Mutational analysis of a nanobody designed against a bacterial DUF4250 domain-containing protein

The target was a DUF4250 domain-containing protein from Bacteria.

Target sequence: MAFENLSKMDPYILLSMVNMKLRDFDDHDLDSFCATYEINREELEKKLKDAGFEYDPETNQFKYNSL

Starting nanobody (VHH), numbered sequentially along the chain: QVQLVESGGGLVQPGGSLRLSCAASGSIIRYSIVGWYRQAPGKQRELVAHIFINGNTEYADSVKGRFTISRDNAKNTVYLQMNSLKPEDTAVYYCNERRLLEDDGVYGYTPESESWGQGTQVTVSS

Folding the sequences together gives this model.
Amino acid sequence: MAFENLSKMDPYILLSMVNMKLRDFDDHDLDSFCATYEINREELEKKLKDAGFEYDPETNQFKYNSL
Amino acid sequence: QVQLVESGGGLVQPGGSLRLSCAASGSIIRYSIVGWYRQAPGKQRELVAHIFINGNTEYADSVKGRFTISRDNAKNTVYLQMNSLKPEDTAVYYCNERRLLEDDGVYGYTPESESWGQGTQVTVSS
């Protein structure tokens, strides 16, 4: 499972992988995405936020602190 | 064109200190994720430290408490302060910049957004 050990992943690789899969995912819904890929949403969001990225529902992408 | 120029390497005795600099031109490091990597002879290049866009930092376990990465946006430069140096720290140290891009609906990094410096040698020997 590509996302099984989020804490050990390079956050830049994680950002790019997640955003690419989000672009290709039919639903613009992070909960549905996480359920489909069996990802803990809180863990994902914390890992990316520690690197400076937050989920933007308008674009369905994690982005740098644009809020 | 993006250029990263490392400096500050040299020969130092165990327990000594060095400060590496990575000066960027052709990019604005405030909008980049910058890291230091090192490669010893016969080994794979390994991460030493990152500084993220929001200023947060991460370190390899082997350098935690001894090395500090920092950024000076006015000088467009990233530093690695290396204290309590050990022979195991001997390597060529490389600066890496990953510029964030938005391309084809994906916000992130590609290999084309990554730049490397030429490397600076650090030798820790008695």

All structures and outcomes reported here were computed, and none reflects a measured affinity.

1. V106M replaced a CDR3 valine that lay against target N19, M20 and R23. The mutant underperformed the starting design in silico, so that design remained the reference. No reliable model of the complex was obtained, although a plausible explanation is that the longer methionine fitted this helical surface less well than the compact valine.

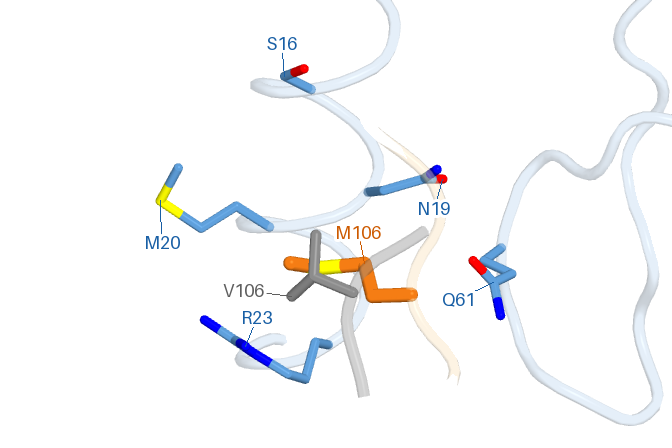
V106M is shown with target N19, M20 and R23, with the old side chain in gray, the new one in orange and target residues in blue. In every panel, a dashed line is a polar contact in that particular model; only those that persist from model to model count as bonds in the text.

2. F52L+D104W changed a CDR2 phenylalanine that contacted target P11, Y12 and A51, and a CDR3 aspartate that held target R23 through a salt bridge and a backbone hydrogen bond. Predicted binding was reduced, and the pair was discarded. The binding mode was uncertain. Tryptophan cannot form a salt bridge, but this mutant alone could not separate the two mutations.

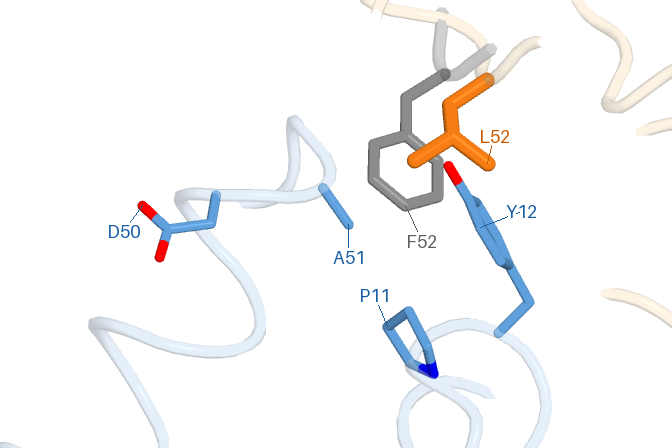
The F52L site is shown with target P11, Y12 and A51.

3. F52L was then tested alone, replacing the ring that met target P11, Y12 and A51. Predicted binding was essentially unchanged, and the reference was retained. Leucine kept Y12 and A51 but lost P11, while binder Y107 gained contact with target L15. An aromatic ring thus seemed unnecessary here, which pointed to D104W, alone or in combination, as the liability in mutant 2.

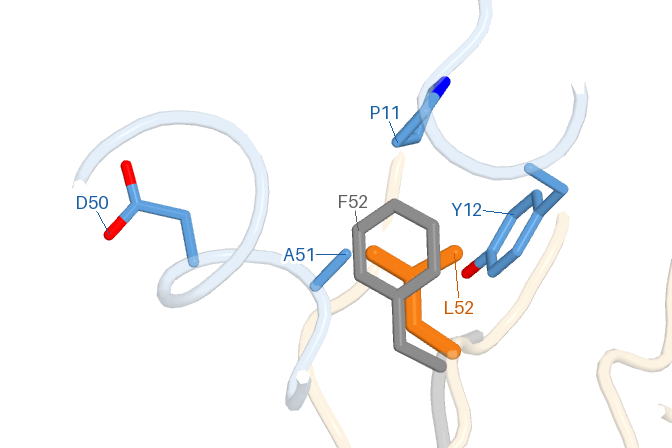
F52L is shown beside target P11, Y12 and A51.

4. I53F enlarged a CDR2 residue that rested against target Y64. The mutation was predicted to be harmless but offered no advantage, and it was not kept. The new ring reached target G52 and F53 as well as Y64. This position appeared to have room for a larger hydrophobic group without benefiting from it.

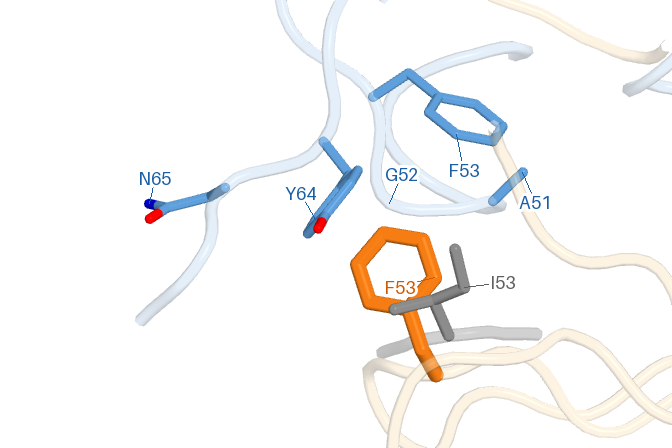
I53F is shown with target G52, F53 and Y64.

5. Y109V replaced a CDR3 tyrosine that contacted target Y12 and L15 and hydrogen-bonded through its backbone to S16. The mutant outperformed the reference in silico and took its place. Valine preserved the Y12 contact and the backbone bond, and L15 was now met by binder Y107. The smaller hydrophobic side chain may have let the loop settle more comfortably against the target helix.

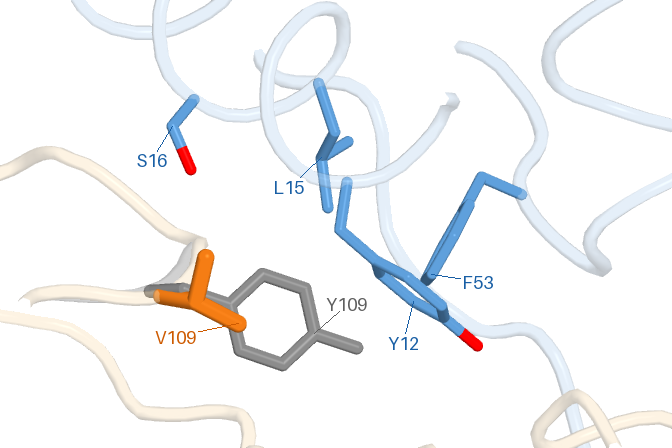
Y109V is shown with target Y12, L15 and S16.

6. G108F+V109F put aromatic rings at adjacent CDR3 positions. The glycine had only grazed target L15 and S16, while the valine contacted Y12 and made the backbone bond to S16. The predicted effect was negative, and neither mutation was retained. The nanobody could not be placed on the target with confidence. Crowding against the helix was a possible cause, but could not be assigned to either ring.

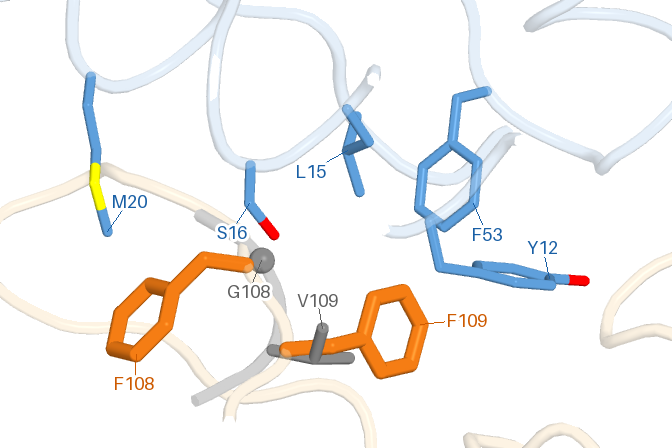
G108F+V109F is shown with target Y12, L15, S16 and M20.

7. I53L+V109S changed an isoleucine that, in the current reference, contacted target F53 and Y64 and made a backbone hydrogen bond to Y12, together with the valine beside target Y12 and S16. The mutant underperformed in silico and was dropped. Binder L53 retained only Y64, now with a backbone bond, and binder F52 lost Y12. Serine kept the valine's contacts and added hydrogen bonds to Y12 and S16. These may not have repaid the cost of burying a hydroxyl, although neither mutation was isolated.

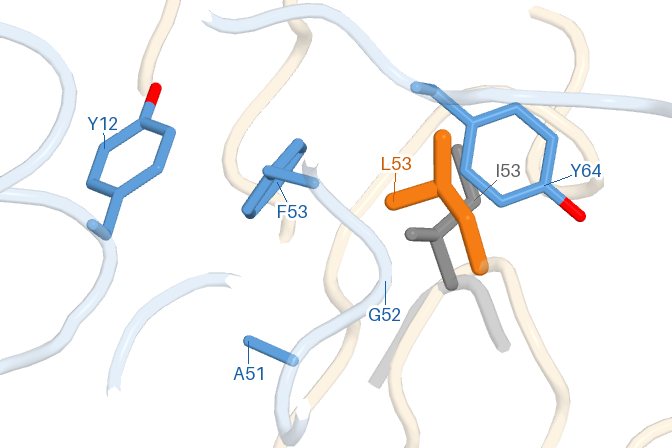
The I53L site is shown with target Y12, F53 and Y64.

8. L100Y replaced a CDR3 leucine that lay against target Y12 and F53. The predicted effect was neutral, so leucine stayed. Tyrosine contacted target L15, F53 and Y64 and hydrogen-bonded to the Y64 backbone. However, the salt bridge between binder E102 and target K63 disappeared, as did the contacts of binder F52 with A51 and binder Y107 with L15. Gains and losses probably offset each other.

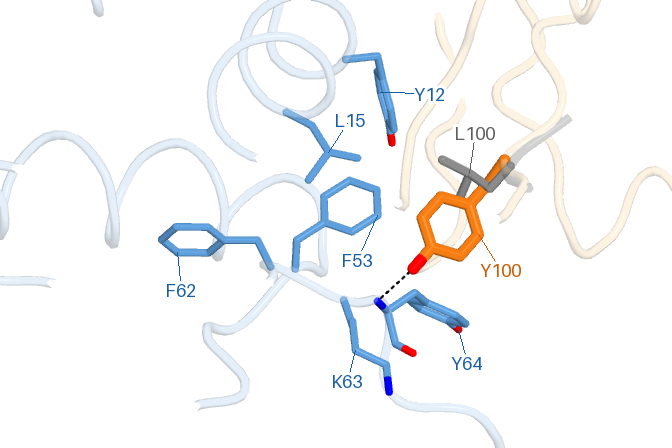
L100Y is shown with target Y12, L15, F53 and Y64.

9. F52G removed the CDR2 side chain that contacted target P11, Y12 and A51. Predicted binding was greatly improved, and the mutant became the reference, now carrying F52G+Y109V. Glycine made only marginal contact with Y12, but nearby binder N54 gained a hydrogen bond to the backbone of target A51. Since leucine had made no difference earlier, the benefit may have required removing the side chain altogether, allowing CDR2 to approach more closely or adopt a backbone shape suited to glycine.

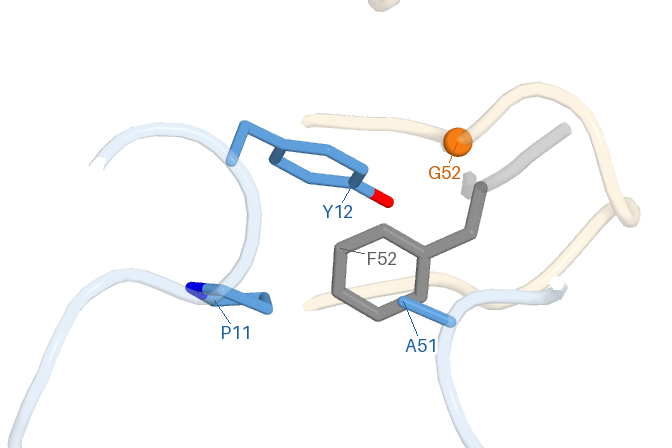
F52G is shown with target P11, Y12 and A51.

10. G108F was tested alone, at the glycine that skirted target L15 and S16. It was predicted to be very harmful and was rejected. The ring contacted target S16 and M20, but the E102 salt bridge to target K63 was lost. In CDR2, binder N54 lost its bond to A51 and binder I53 lost target F53. Such distant changes suggested that bulk at position 108 shifted the nanobody on the target.

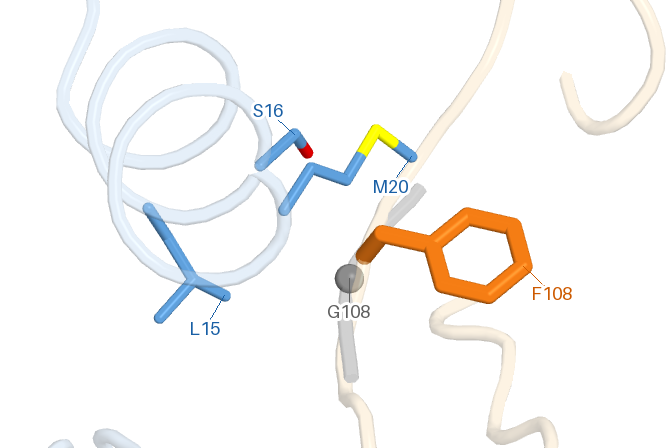
G108F is shown with target L15, S16 and M20.

11. I33V+N54E shortened a CDR1 isoleucine that contacted target Y12 and replaced the CDR2 asparagine that hydrogen-bonded to the backbone of target D50 and A51 and lay against A51 and G52. The mutant underperformed by a wide margin in silico, leaving the reference unchanged. Valine still reached Y12, whereas glutamate contacted target G52 and Y64 without the hydrogen bonds. This made N54E the likelier cause, though the pairing could not establish it.

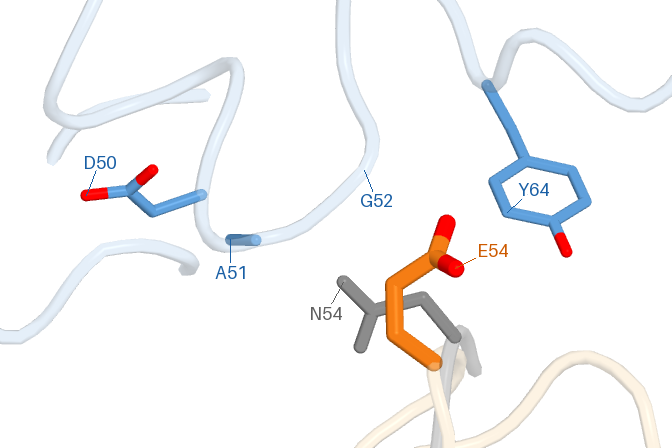
The N54E site is shown with target D50, A51, G52 and Y64.

12. I33A+V106M trimmed the isoleucine beside target Y12 and lengthened the valine beside target N19, M20 and R23. Predicted binding was sharply reduced, and both mutations were discarded. The modelled complex was too uncertain to interpret. Alanine would offer Y12 less hydrophobic surface, but V106M had already been unfavorable alone, so the contribution of I33A remained unknown.

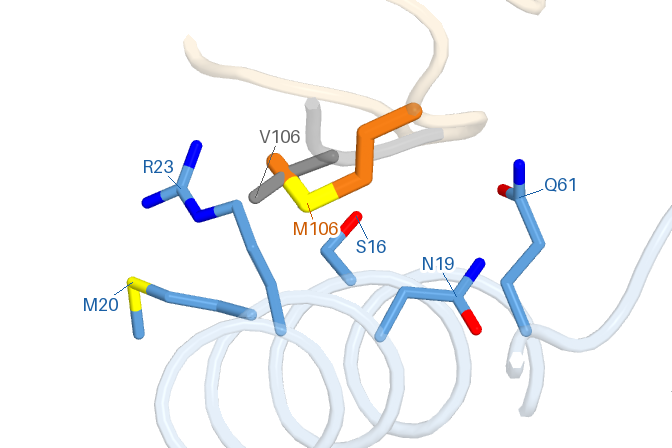
The V106M site is shown with target N19, M20 and R23.

13. N54D exchanged the amide for a carboxylate at the residue bonded to the backbone of target D50 and A51. The predicted effect was strongly negative, and asparagine was retained. Aspartate lost those bonds and instead lay against target Y64, bonding to it through the backbone, while binder I53 lost target F53. Asparagine can donate hydrogen bonds to backbone carbonyls, whereas a charged carboxylate cannot and may also be repelled by D50. The same reasoning would cover the glutamate in mutant 11.

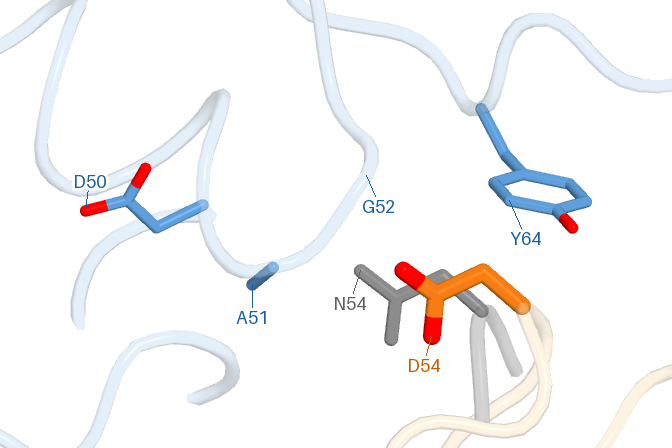
N54D is shown with target D50, A51 and Y64.

14. I53L+N56A altered two CDR2 residues, the isoleucine against target F53 and Y64 and an asparagine hydrogen-bonded to the backbone of target D50. The pair was predicted to be helpful and joined F52G+Y109V in the reference. Leucine contacted only Y64, and alanine hardly reached D50. Binder N54 kept its bond to D50, lost that to A51 and gained contact with Y64, while binder R98 gained contact with target Y12. The N56 hydrogen bond was evidently dispensable, but the contacts did not clearly explain the improvement, and neither mutation could be credited alone.

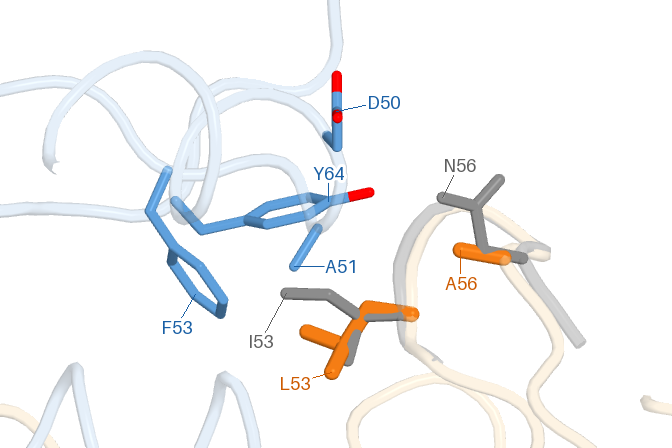
I53L+N56A is shown with target D50, F53 and Y64.

15. V106M was examined in this new background, where valine still met target N19, M20 and R23. The mutant fell far short of the reference in silico and was not adopted. Methionine touched the same residues, but binder R98 and V109 both lost contact with target Y12. The longer side chain may have displaced CDR3 from the helix, consistent with the earlier mutants that contained it.

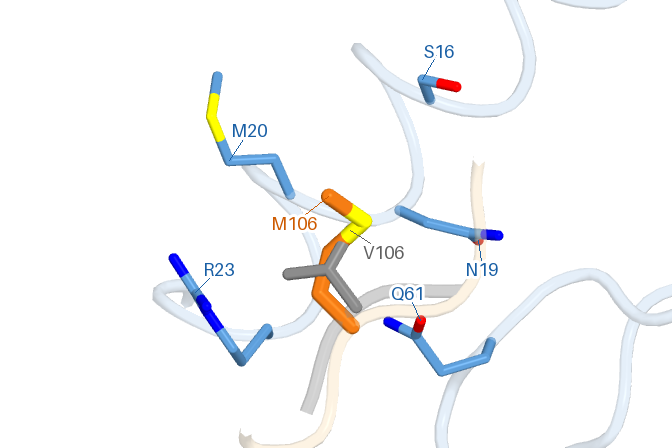
V106M is shown against target N19, M20 and R23.

16. V109F replaced the valine that contacted target Y12 and bonded through its backbone to S16. Predicted binding was greatly reduced, so valine remained. Phenylalanine kept these interactions and also reached target L15 and F53. However, binder Y107 lost L15, binder R98 lost Y12, and the E102 salt bridge to target K63 was broken. Like the original tyrosine, the ring appeared to compete with Y107 for space at L15.

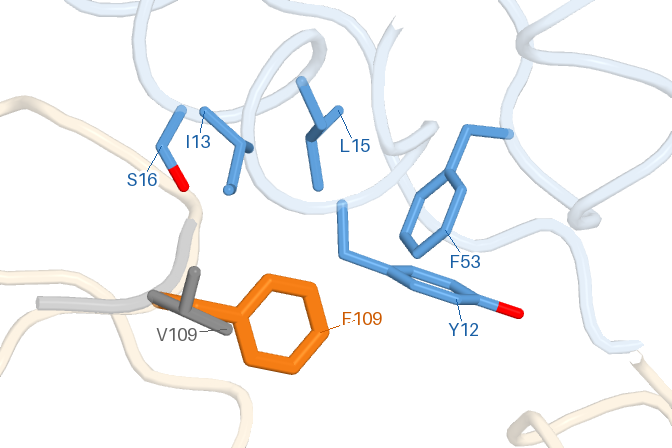
V109F is shown with target Y12, L15, S16 and F53.

17. G108F was introduced into the current reference, where the glycine again made only slight contact with target L15 and S16. The predicted effect was strongly negative, and the mutation was rejected. No dependable binding mode emerged. Together with mutants 6 and 10, this suggested that the loop needed either the small size or the backbone flexibility of glycine.

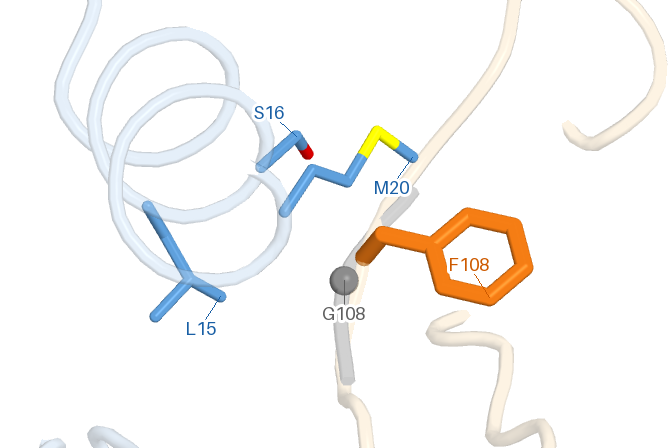
G108F is shown beside target L15, S16 and M20.

18. Y107T replaced a CDR3 tyrosine that contacted target L15, F53 and K63 and formed backbone hydrogen bonds to N19 and Q61. Predicted binding was about the same, and the reference stood. Threonine gave up the ring's packing, preserved the backbone bonds and added a hydrogen bond to K63. The main chain may therefore have mattered more here than the side chain.

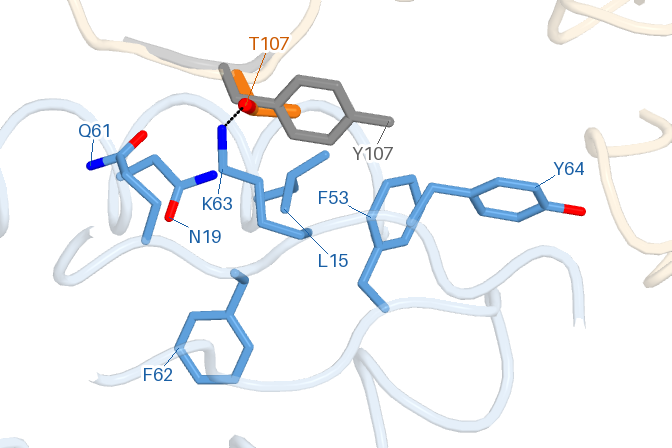
Y107T is shown with target L15, N19, F53, Q61 and K63.

19. Y107L put an aliphatic group in place of the same tyrosine, which lay against target L15, F53 and K63 and bonded to N19 and Q61. The mutation was predicted to be harmless, but brought no gain and was not kept. Leucine retained F53, K63 and the backbone bond to N19, while losing L15 and Q61. Binder R98 also lost its Y12 contact, and binder D104 its backbone bond to R23. The position seemed tolerant, with the N19 bond common to every residue tested.

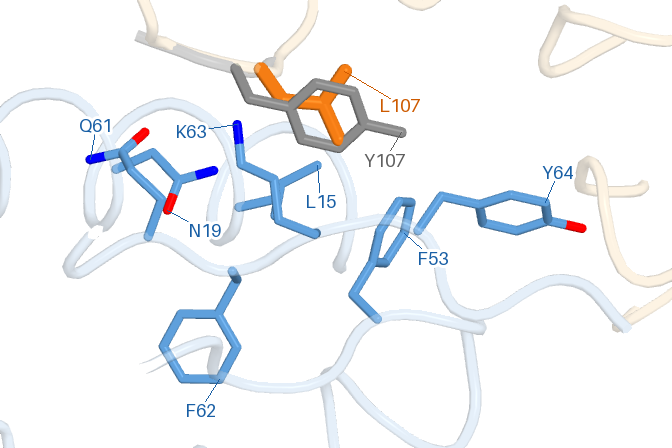
Y107L is shown with target L15, N19, F53, Q61 and K63.

The best design was mutant 14, which carried F52G+I53L+N56A+Y109V. It far outperformed the starting nanobody in silico, and its interface was predicted with confidence.

Final sequence: QVQLVESGGGLVQPGGSLRLSCAASGSIIRYSIVGWYRQAPGKQRELVAHIGLNGATEYADSVKGRFTISRDNAKNTVYLQMNSLKPEDTAVYYCNERRLLEDDGVYGVTPESESWGQGTQVTVSS

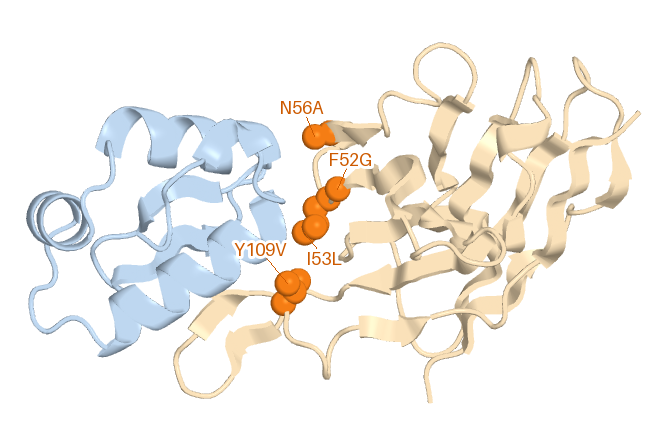
The final complex is shown with the target in pale blue, the nanobody in pale orange and the side chains that differ from the start as orange spheres.

Overall, the predictions favored a CDR3 with compact residues along the target helix spanning Y12 to R23: valine at binder position 106, glycine at 108 and valine at 109. Backbone hydrogen bonds from binder 107 and 109 to target N19 and S16 accompanied this fit. Target Y12 was surrounded by binder I33, H50, R98 and V109, and target F53 was met by L100 and Y107. Binder R98, E102 and D104 formed salt bridges with target D10, K63 and R23, although none of these charges was mutated alone.

In CDR2, the models favored glycine at 52 and a neutral hydrogen-bond donor, asparagine, at 54 facing the backbone of target D50. Position 53 accepted several hydrophobic residues against target Y64, and leucine there was favorable in combination with alanine at 56. Positions 100 and 107 also tolerated the substitutions tested. The predictions argued against methionine at 106, aromatic rings at 108 or 109, an acidic residue at 54 and, less certainly, tryptophan at 104 or serine at 109. Larger side chains often added local contacts without improving predicted binding, whereas every mutant that advanced made a side chain smaller.